# Mutating a nanobody against a plant protease inhibitor

The target is a protease inhibitor from rosid plants, possibly a single domain of it: MTRNQLGPSQLADPSQLAETLIETKSEGKRSLKVTNCKGKSSWPELIGVKGTVAEATIERENPLVDAIIVLEGTPVTRDFLCDRVRVWVNTDGIVTQIPHIG

The binder is a 125-residue nanobody (VHH), starting as: QVQLVESGGGSVQAGGSLRLSCVASGDTFSIYALGWFRQAPGKEREGVAALKRSTGRTYYADSVKGRFTVSLDNAKNTVYLQMNSLKPEDTALYYCAAAEDYSRYRLSPSSYDYWGQGTQVTVSA

Residues are numbered sequentially along each chain, with no antibody numbering scheme. The target site includes helical Glu55, Ala56 and Glu59, a loop from Pro63 to Val65, and a strand from Asp66 to Ile69, along with Leu81, Asp83 and Arg84. It thus offers both acidic and hydrophobic surface.

All structures, and all verdicts on whether binding rises, falls or holds, are computed rather than measured. Each trial mutates the running best, initially the starting design, and is compared with it.

## Trial 1: p.Thr55Ser and p.Tyr102Phe

How does p.Thr55Ser with p.Tyr102Phe look for binding?

Prediction: Poor; binding deteriorates.

In the binder's CDR2, Thr55 rests against target Glu55 and Glu59 and hydrogen-bonds to the latter. In CDR3, Tyr102 lies against target Ile69 and Val89. The mutations remove just a methyl and a hydroxyl, yet the variant cannot be placed reliably on the target, so its contacts are unknown.

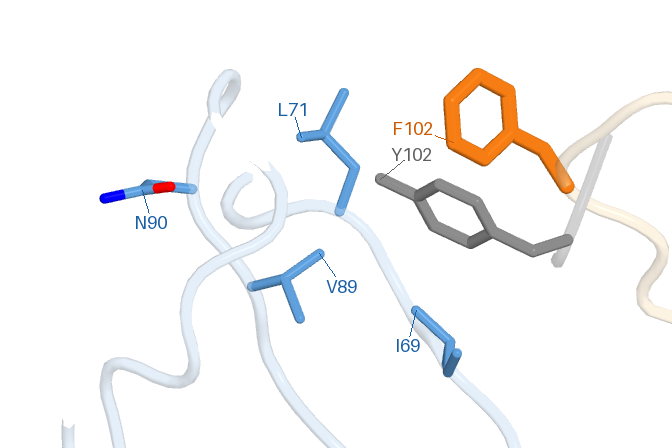
Binder p.Tyr102Phe, overlaid on the earlier pose near Ile69 and Val89, with the old side chain gray, the new one orange and target residues blue. These views use one predicted model apiece and draw its polar contacts as dashes; the text follows the consensus of the predictions, so the two can differ.

## Trial 2: p.Lys52Ser, p.Ser54Ile and p.Arg57Lys

Could you tell me whether p.Lys52Ser, p.Ser54Ile and p.Arg57Lys improve affinity?

Prediction: No, affinity drops.

All three sit in CDR2. Lys52 forms salt bridges with target Glu55, Glu59 and Asp66 and hydrogen-bonds to the Ala67 backbone. Binder Ser54 hydrogen-bonds to target Glu55, and Arg57 to the target's Val65 backbone. No dependable pose emerges, plausibly because serine lacks lysine's charge and isoleucine lacks serine's hydroxyl.

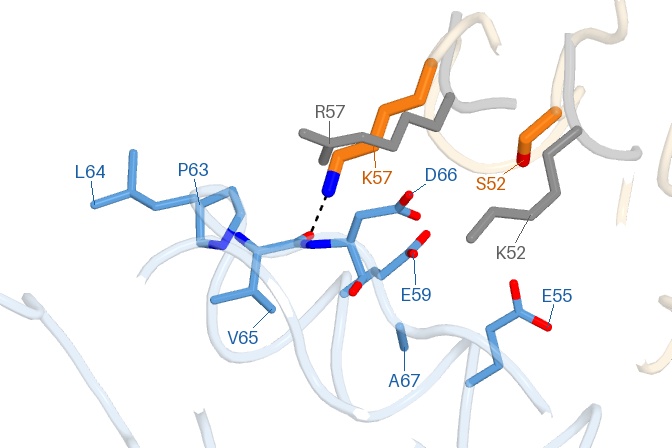
Binder p.Arg57Lys and p.Lys52Ser with target Glu55, Glu59, Val65, Asp66 and Ala67.

## Trial 3: p.Ser54Ala, p.Thr55Leu and p.Arg57Ile

Are p.Ser54Ala, p.Thr55Leu and p.Arg57Ile likely to make the binder stickier?

Prediction: No, likely less sticky.

The original side chains hydrogen-bond to target Glu55, Glu59 and the Val65 backbone, respectively. Their replacements cannot, and the pose becomes uncertain. Hydrocarbon is probably a poor partner for this polar surface.

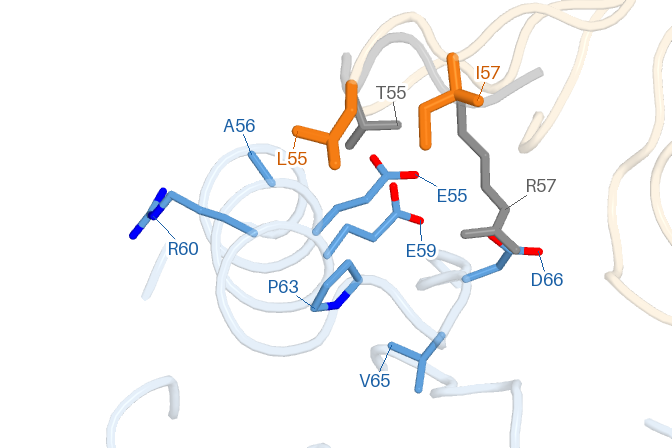
Binder p.Thr55Leu and p.Arg57Ile with target Glu55, Glu59, Val65 and Asp66.

## Trial 4: p.Tyr59Phe, p.Ser103Thr and p.Arg106Met

Is combining p.Tyr59Phe, p.Ser103Thr and p.Arg106Met expected to enhance or reduce affinity?

Prediction: Expected to reduce it.

Target Asp66 takes a hydrogen bond from CDR2 Tyr59 and a salt bridge from CDR3 Arg106, while binder Ser103 only grazes target Ile69. Phenylalanine and methionine can supply neither bond, which may explain why the variant finds no clear placement.

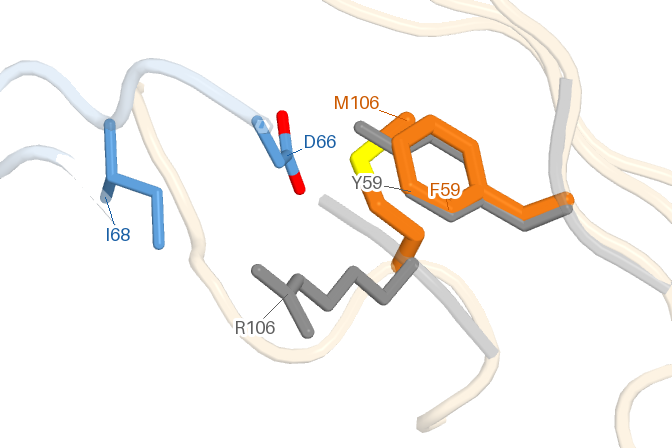
Binder p.Arg106Met and p.Tyr59Phe, overlaid on the earlier pose near target Asp66 and Ile68.

## Trial 5: p.Tyr32Asn, p.Thr55Ser and p.Tyr102Phe

What happens to binding with p.Tyr32Asn, p.Thr55Ser and p.Tyr102Phe?

Prediction: It likely goes down.

CDR1 Tyr32 leans on target Glu55 and hydrogen-bonds to it, and the shorter asparagine may not reach. The pose is unresolved, but the other two mutations already do that in trial 1, so little can be concluded about position 32.

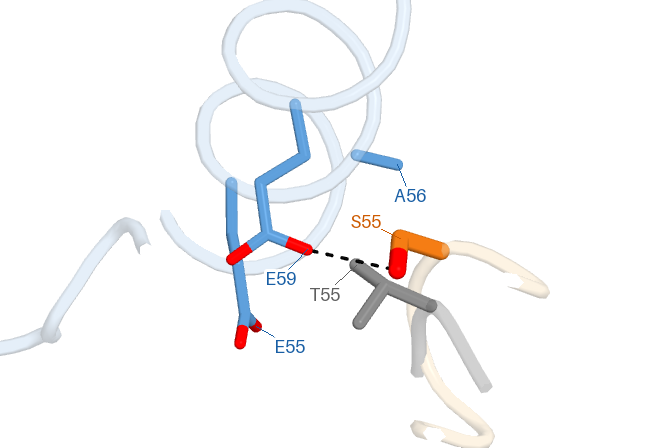
Binder p.Thr55Ser with target Glu55, Ala56 and Glu59.

## Trial 6: p.Lys52Tyr, p.Tyr59Phe and p.Tyr102His

Together, p.Lys52Tyr, p.Tyr59Phe and p.Tyr102His would impair target recognition. True?

Prediction: True, recognition would be impaired.

Binder Lys52 gives up its charge amid the target's acids, Tyr59 loses the hydroxyl bonded to target Asp66, and a smaller, more polar ring replaces Tyr102 beside target Ile69. Any of these could contribute to the lack of a trustworthy pose.

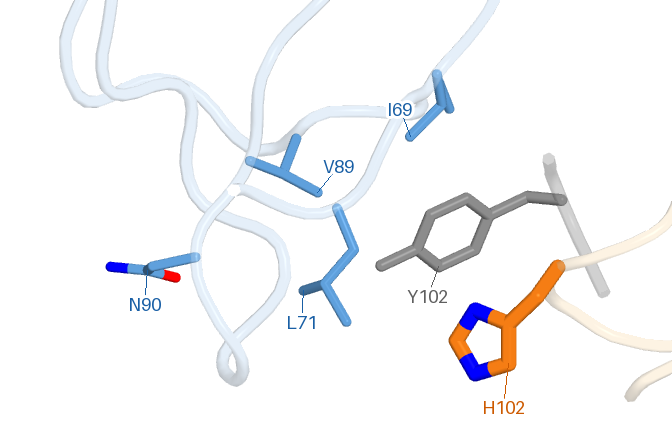
Binder p.Tyr102His, overlaid on the earlier pose near target Ile69 and Val89.

## Trial 7: p.Ser54Thr, p.Tyr59Glu and p.Tyr105Asn

How do p.Ser54Thr, p.Tyr59Glu and p.Tyr105Asn look for binding?

Prediction: Promising; binding improves.

Binder Thr54 keeps serine's hydrogen bond to target Glu55. The other mutations look unhelpful locally: the binder's new Glu59 trades a hydrogen bond to target Asp66 for a like charge beside it, and CDR3 Asn105 makes no steady contact where tyrosine lay against target Ile68.

However, the pose shifts. Binder Tyr32 loses its hold on target Glu55, while CDR3 Arg104 gains a salt bridge to target Asp83. That rearrangement may explain the gain, though no single mutation can be credited. All three carry forward into the running best.

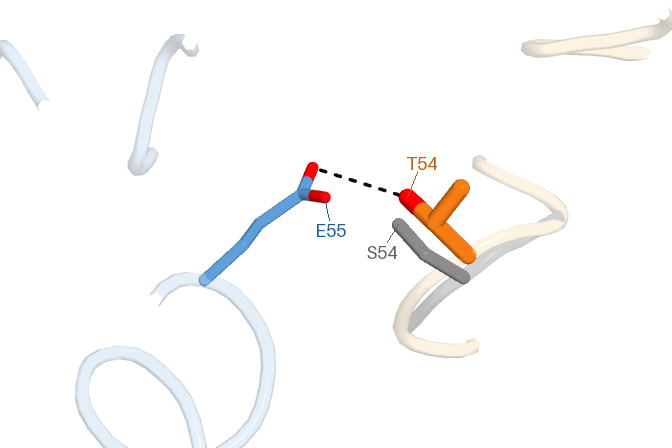
Binder p.Ser54Thr with target Glu55.

## Trial 8: p.Tyr32Leu, p.Thr55Ser and p.Tyr102Phe

Would you tell me whether p.Tyr32Leu, p.Thr55Ser and p.Tyr102Phe improve affinity?

Prediction: No, affinity drops sharply.

In the running best, Tyr32 only brushes target Glu55, Thr55 still engages the helix, and Tyr102 lies against target Ile68 and Ile69. The variant has no reliable pose. Since Tyr32 has little contact to lose, suspicion falls on the other two.

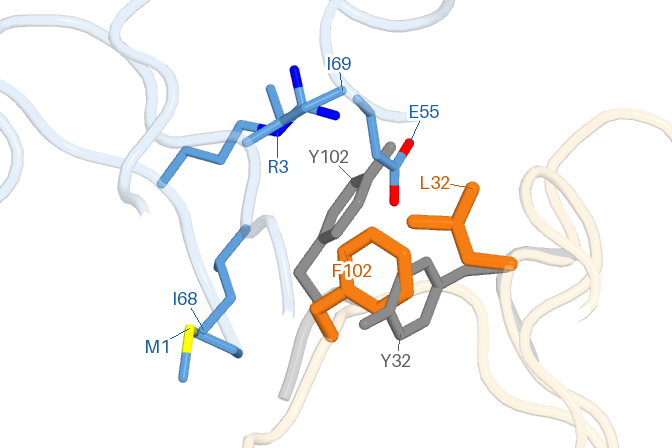
Binder p.Tyr102Phe and p.Tyr32Leu, overlaid on the earlier pose near target Glu55, Ile68 and Ile69.

## Trial 9: p.Thr54Ala, p.Asp101Leu and p.Ser103Lys

Are p.Thr54Ala, p.Asp101Leu and p.Ser103Lys likely to make the binder stickier?

Prediction: No, likely less sticky.

CDR3 Asp101 and Ser103 have no steady target contact, so the obvious casualty is Thr54's hydrogen bond to target Glu55. With the new pose uncertain, a change in CDR3 shape is also possible.

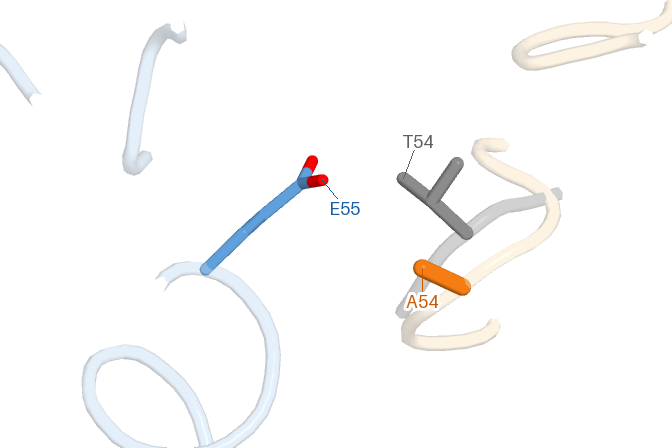
Binder p.Thr54Ala with target Glu55.

## Trial 10: p.Thr55Ser and p.Tyr102Phe

On the current running best, should p.Thr55Ser with p.Tyr102Phe enhance or reduce affinity?

Prediction: Expected to reduce it greatly.

As in trial 1, no credible pose results, so trial 8's loss does not require p.Tyr32Leu. Threonine's methyl may help it fit the target helix, or tyrosine's hydroxyl may play a role that the contacts do not reveal. The pair is never separated.

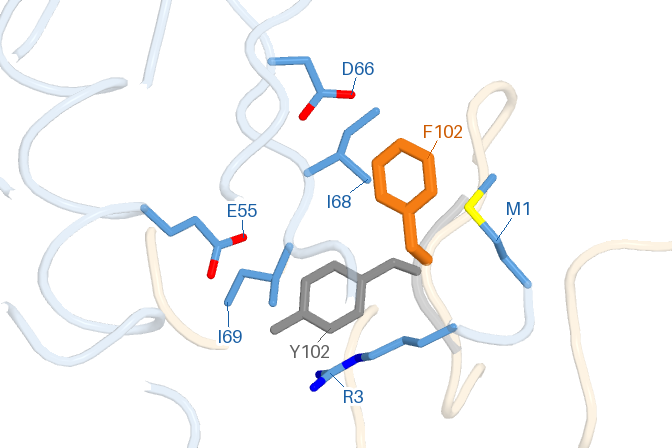
Binder p.Tyr102Phe, overlaid on the earlier pose near target Ile68 and Ile69.

## Trial 11: p.Arg57Glu, p.Ser103Val and p.Arg106Asn

What happens to binding with p.Arg57Glu, p.Ser103Val and p.Arg106Asn?

Prediction: It likely falls a long way.

Binder Arg57 hydrogen-bonds to the target backbone at Pro63 and Val65, Arg106 pairs with target Asp66, and Ser103 has no steady partner. Removing both positive charges and adding a negative one probably repels the acidic patch, and the variant's placement is unclear.

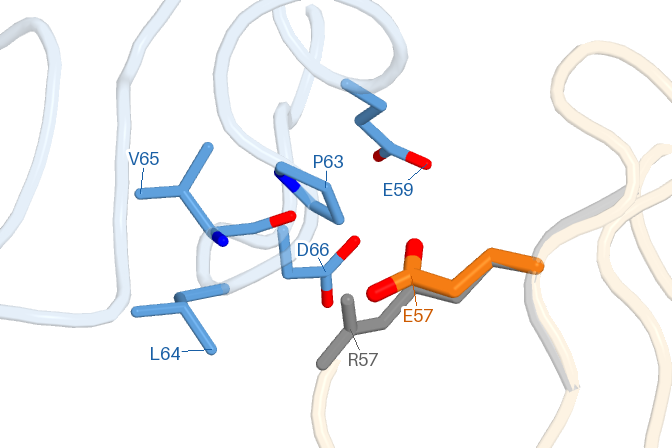
Binder p.Arg57Glu, overlaid on the earlier pose near target Glu59, Pro63, Val65 and Asp66.

## Trial 12: p.Thr55Ile, p.Arg57Phe and p.Tyr102Lys

Together, p.Thr55Ile, p.Arg57Phe and p.Tyr102Lys would impair recognition. True?

Prediction: True, and severely.

Nonpolar side chains replace the binder's hydrogen-bond donors to target Glu59 and the loop backbone, while a charge replaces the ring against target Ile68 and Ile69. The chemistry seems mismatched on both surfaces, and no firm pose is found.

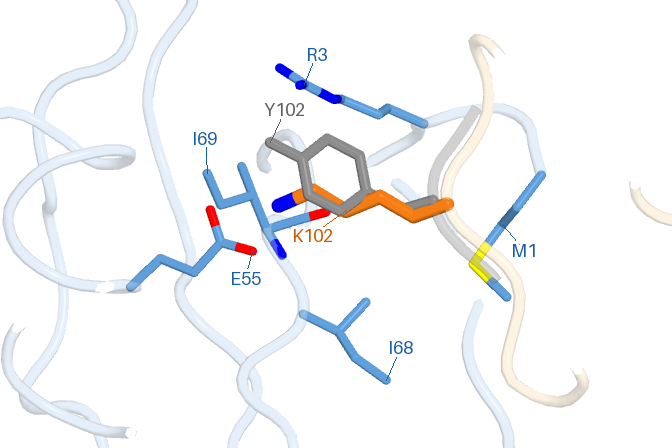
Binder p.Tyr102Lys, overlaid on the earlier pose near target Ile68 and Ile69.

## Trial 13: p.Lys52His, p.Asp101Lys and p.Ser103Trp

How do p.Lys52His, p.Asp101Lys and p.Ser103Trp look for binding?

Prediction: Very poor; binding deteriorates markedly.

Of these binder residues, only Lys52 steadily contacts the target. Histidine is shorter and mostly neutral, so it probably cannot bridge target Glu55, Glu59 and Asp66. The undetermined pose leaves the effects of CDR3's new charge and bulk open.

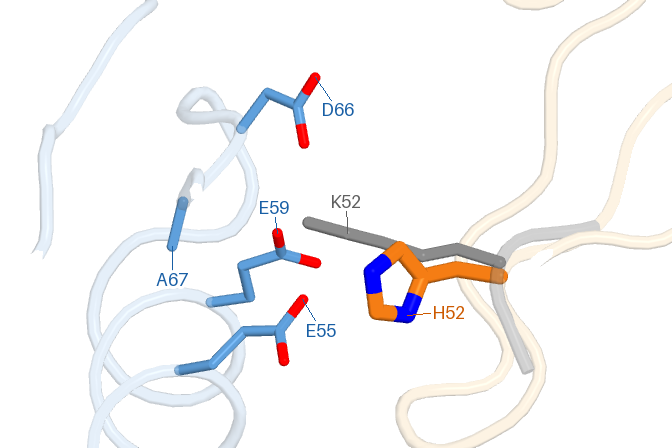
Binder p.Lys52His, overlaid on the earlier pose near target Glu55, Glu59, Asp66 and Ala67.

## Trial 14: p.Asp101Gln and p.Arg104Tyr

Could you tell me whether p.Asp101Gln and p.Arg104Tyr improve affinity?

Prediction: Yes, affinity improves substantially.

Binder Arg104 touches target Ile68 and Leu81 and forms a salt bridge with Asp83. Tyr104 keeps those neighbors, hydrogen-bonds to Asp83, and also nestles against target Asp66 and Arg84. A broad ring with a polar tip seems to suit this mixed surface.

Binder position 101 has no steady contact before or after, though shedding its negative charge could help near an acidic site. Both mutations carry forward into the running best.

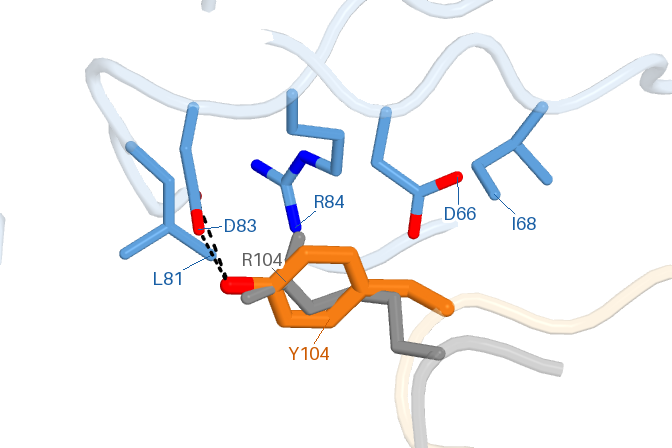
Binder p.Arg104Tyr with target Asp66, Ile68, Leu81, Asp83 and Arg84.

## Trial 15: p.Tyr32Leu, p.Arg57Glu and p.Ser103Leu

Are p.Tyr32Leu, p.Arg57Glu and p.Ser103Leu likely to make the binder stickier?

Prediction: No, likely much less sticky.

Binder Tyr32 and Ser103 only skim the target, whereas Arg57 now forms a salt bridge with target Asp66 besides bonding to the Val65 backbone. Reversing that charge is the likeliest reason that a convincing pose disappears.

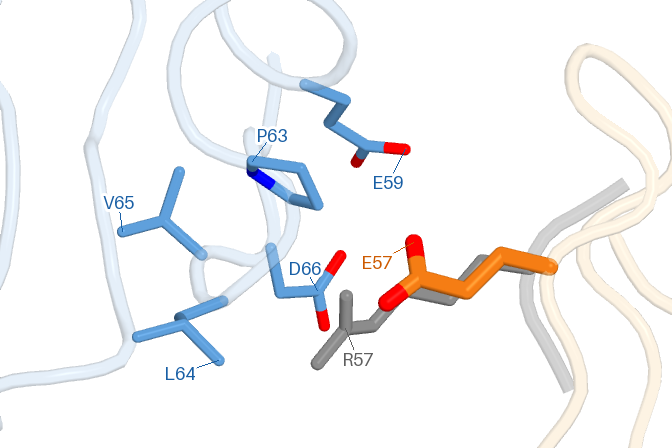
Binder p.Arg57Glu, overlaid on the earlier pose near target Glu59, Val65 and Asp66.

## Trial 16: p.Tyr102Phe, p.Tyr104Arg and p.Arg106Ile

Is combining p.Tyr102Phe, p.Tyr104Arg and p.Arg106Ile expected to enhance or reduce affinity?

Prediction: Expected to reduce it strongly.

These mutations alter the CDR3 residue against target Ile69, remove Tyr104's well-seated ring, and take away the charge that Arg106 offers target Asp66. Without a reliable pose, their shares of the loss cannot be separated.

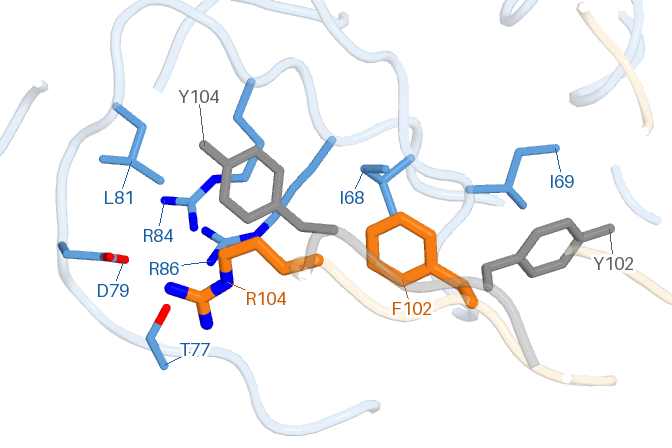
Binder p.Tyr102Phe and p.Tyr104Arg, overlaid on the earlier pose near target Ile68, Ile69, Leu81 and Arg84.

## Trial 17: p.Lys52Asp and p.Tyr102Trp

What happens to binding with p.Lys52Asp and p.Tyr102Trp?

Prediction: It likely drops steeply.

Aspartate puts a negative charge where binder Lys52 bridges the target's acids, and tryptophan enlarges the ring against target Ile69. The variant cannot be positioned with confidence. Repulsion is a plausible cause, perhaps joined by crowding.

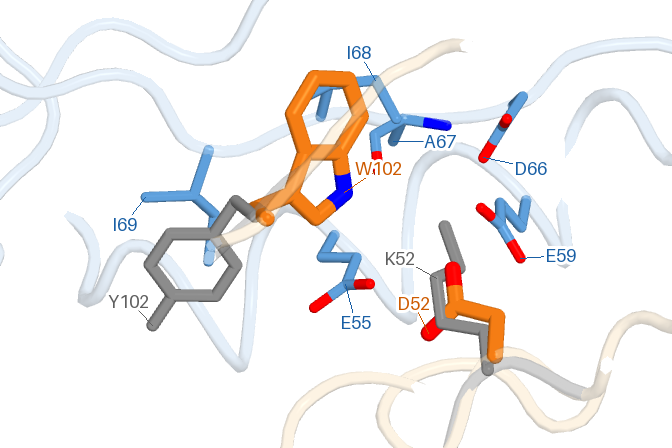
Binder p.Tyr102Trp and p.Lys52Asp, overlaid on the earlier pose near target Glu55, Glu59, Asp66 and Ile69.

## Trial 18: p.Thr54Ser and p.Tyr104Arg

Together, p.Thr54Ser and p.Tyr104Arg would impair recognition. True?

Prediction: True, recognition would suffer greatly.

Binder Ser54 preserves the hydrogen bond to target Glu55. Arg104 touches target Leu81 and regains the Asp83 salt bridge, but loses tyrosine's packing against Asp66, Ile68, Asp83 and Arg84. Since Gln101 remains, this suggests that the ring drives much of trial 14's gain, although position 54 changes too.

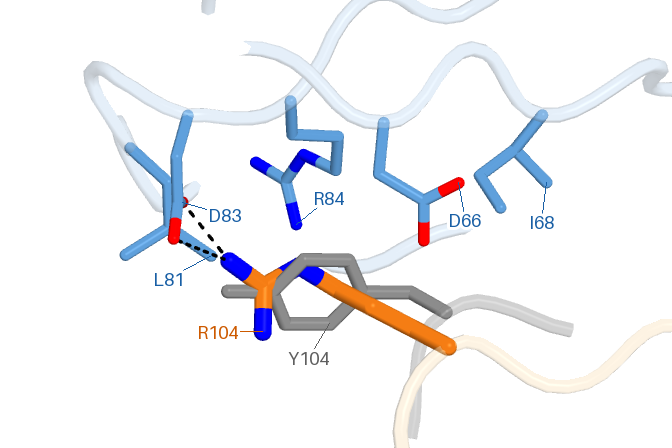
Binder p.Tyr104Arg with target Asp66, Ile68, Leu81, Asp83 and Arg84.

## The overall best design

Trial 14 gives the overall best, carrying p.Ser54Thr, p.Tyr59Glu, p.Asp101Gln, p.Arg104Tyr and p.Tyr105Asn. It has a confidently modelled interface and is predicted to bind far better than the start.

Its sequence is: QVQLVESGGGSVQAGGSLRLSCVASGDTFSIYALGWFRQAPGKEREGVAALKRTTGRTEYADSVKGRFTVSLDNAKNTVYLQMNSLKPEDTALYYCAAAEQYSYNRLSPSSYDYWGQGTQVTVSA

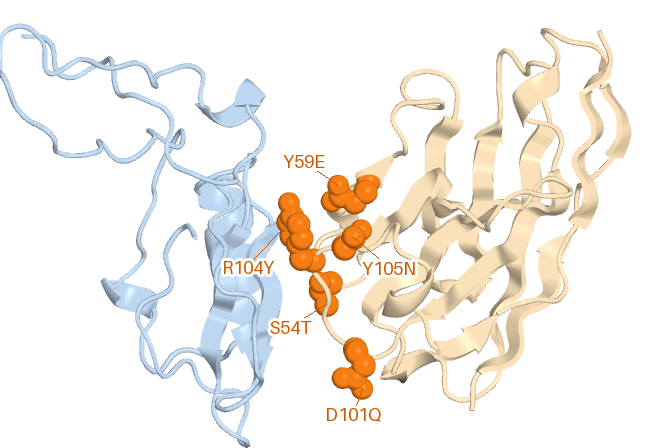
The final complex, with the target pale blue, the binder pale orange and side chains that differ from the start as orange spheres.

## What this target wants from a binder

The predictions favor positive charges and hydrogen-bond donors facing the target's acidic patch. Binder Lys52 bridges target Glu55, Glu59 and Asp66, and binder Arg57 and Arg106 also pair with Asp66. Small hydroxyl-bearing side chains serve the helix, with binder Thr54 bonding to target Glu55 and binder Thr55 to target Glu59.

In CDR3, the predictions favor tyrosine at 102, against target Ile69, and at 104, where the ring covers target Ile68 and Leu81 and the hydroxyl can reach Asp83. Binder Glu59, Gln101 and Asn105 arrive alongside other mutations and have no demonstrated benefit of their own.

Because every trial combines mutations, the warnings apply to combinations. The predictions disfavor those that neutralize or reverse binder positions 52, 57 or 106, make 54 or 55 nonpolar, or replace the tyrosine at 102 or 104. Even the mild-looking pairing of p.Thr55Ser with p.Tyr102Phe is best avoided.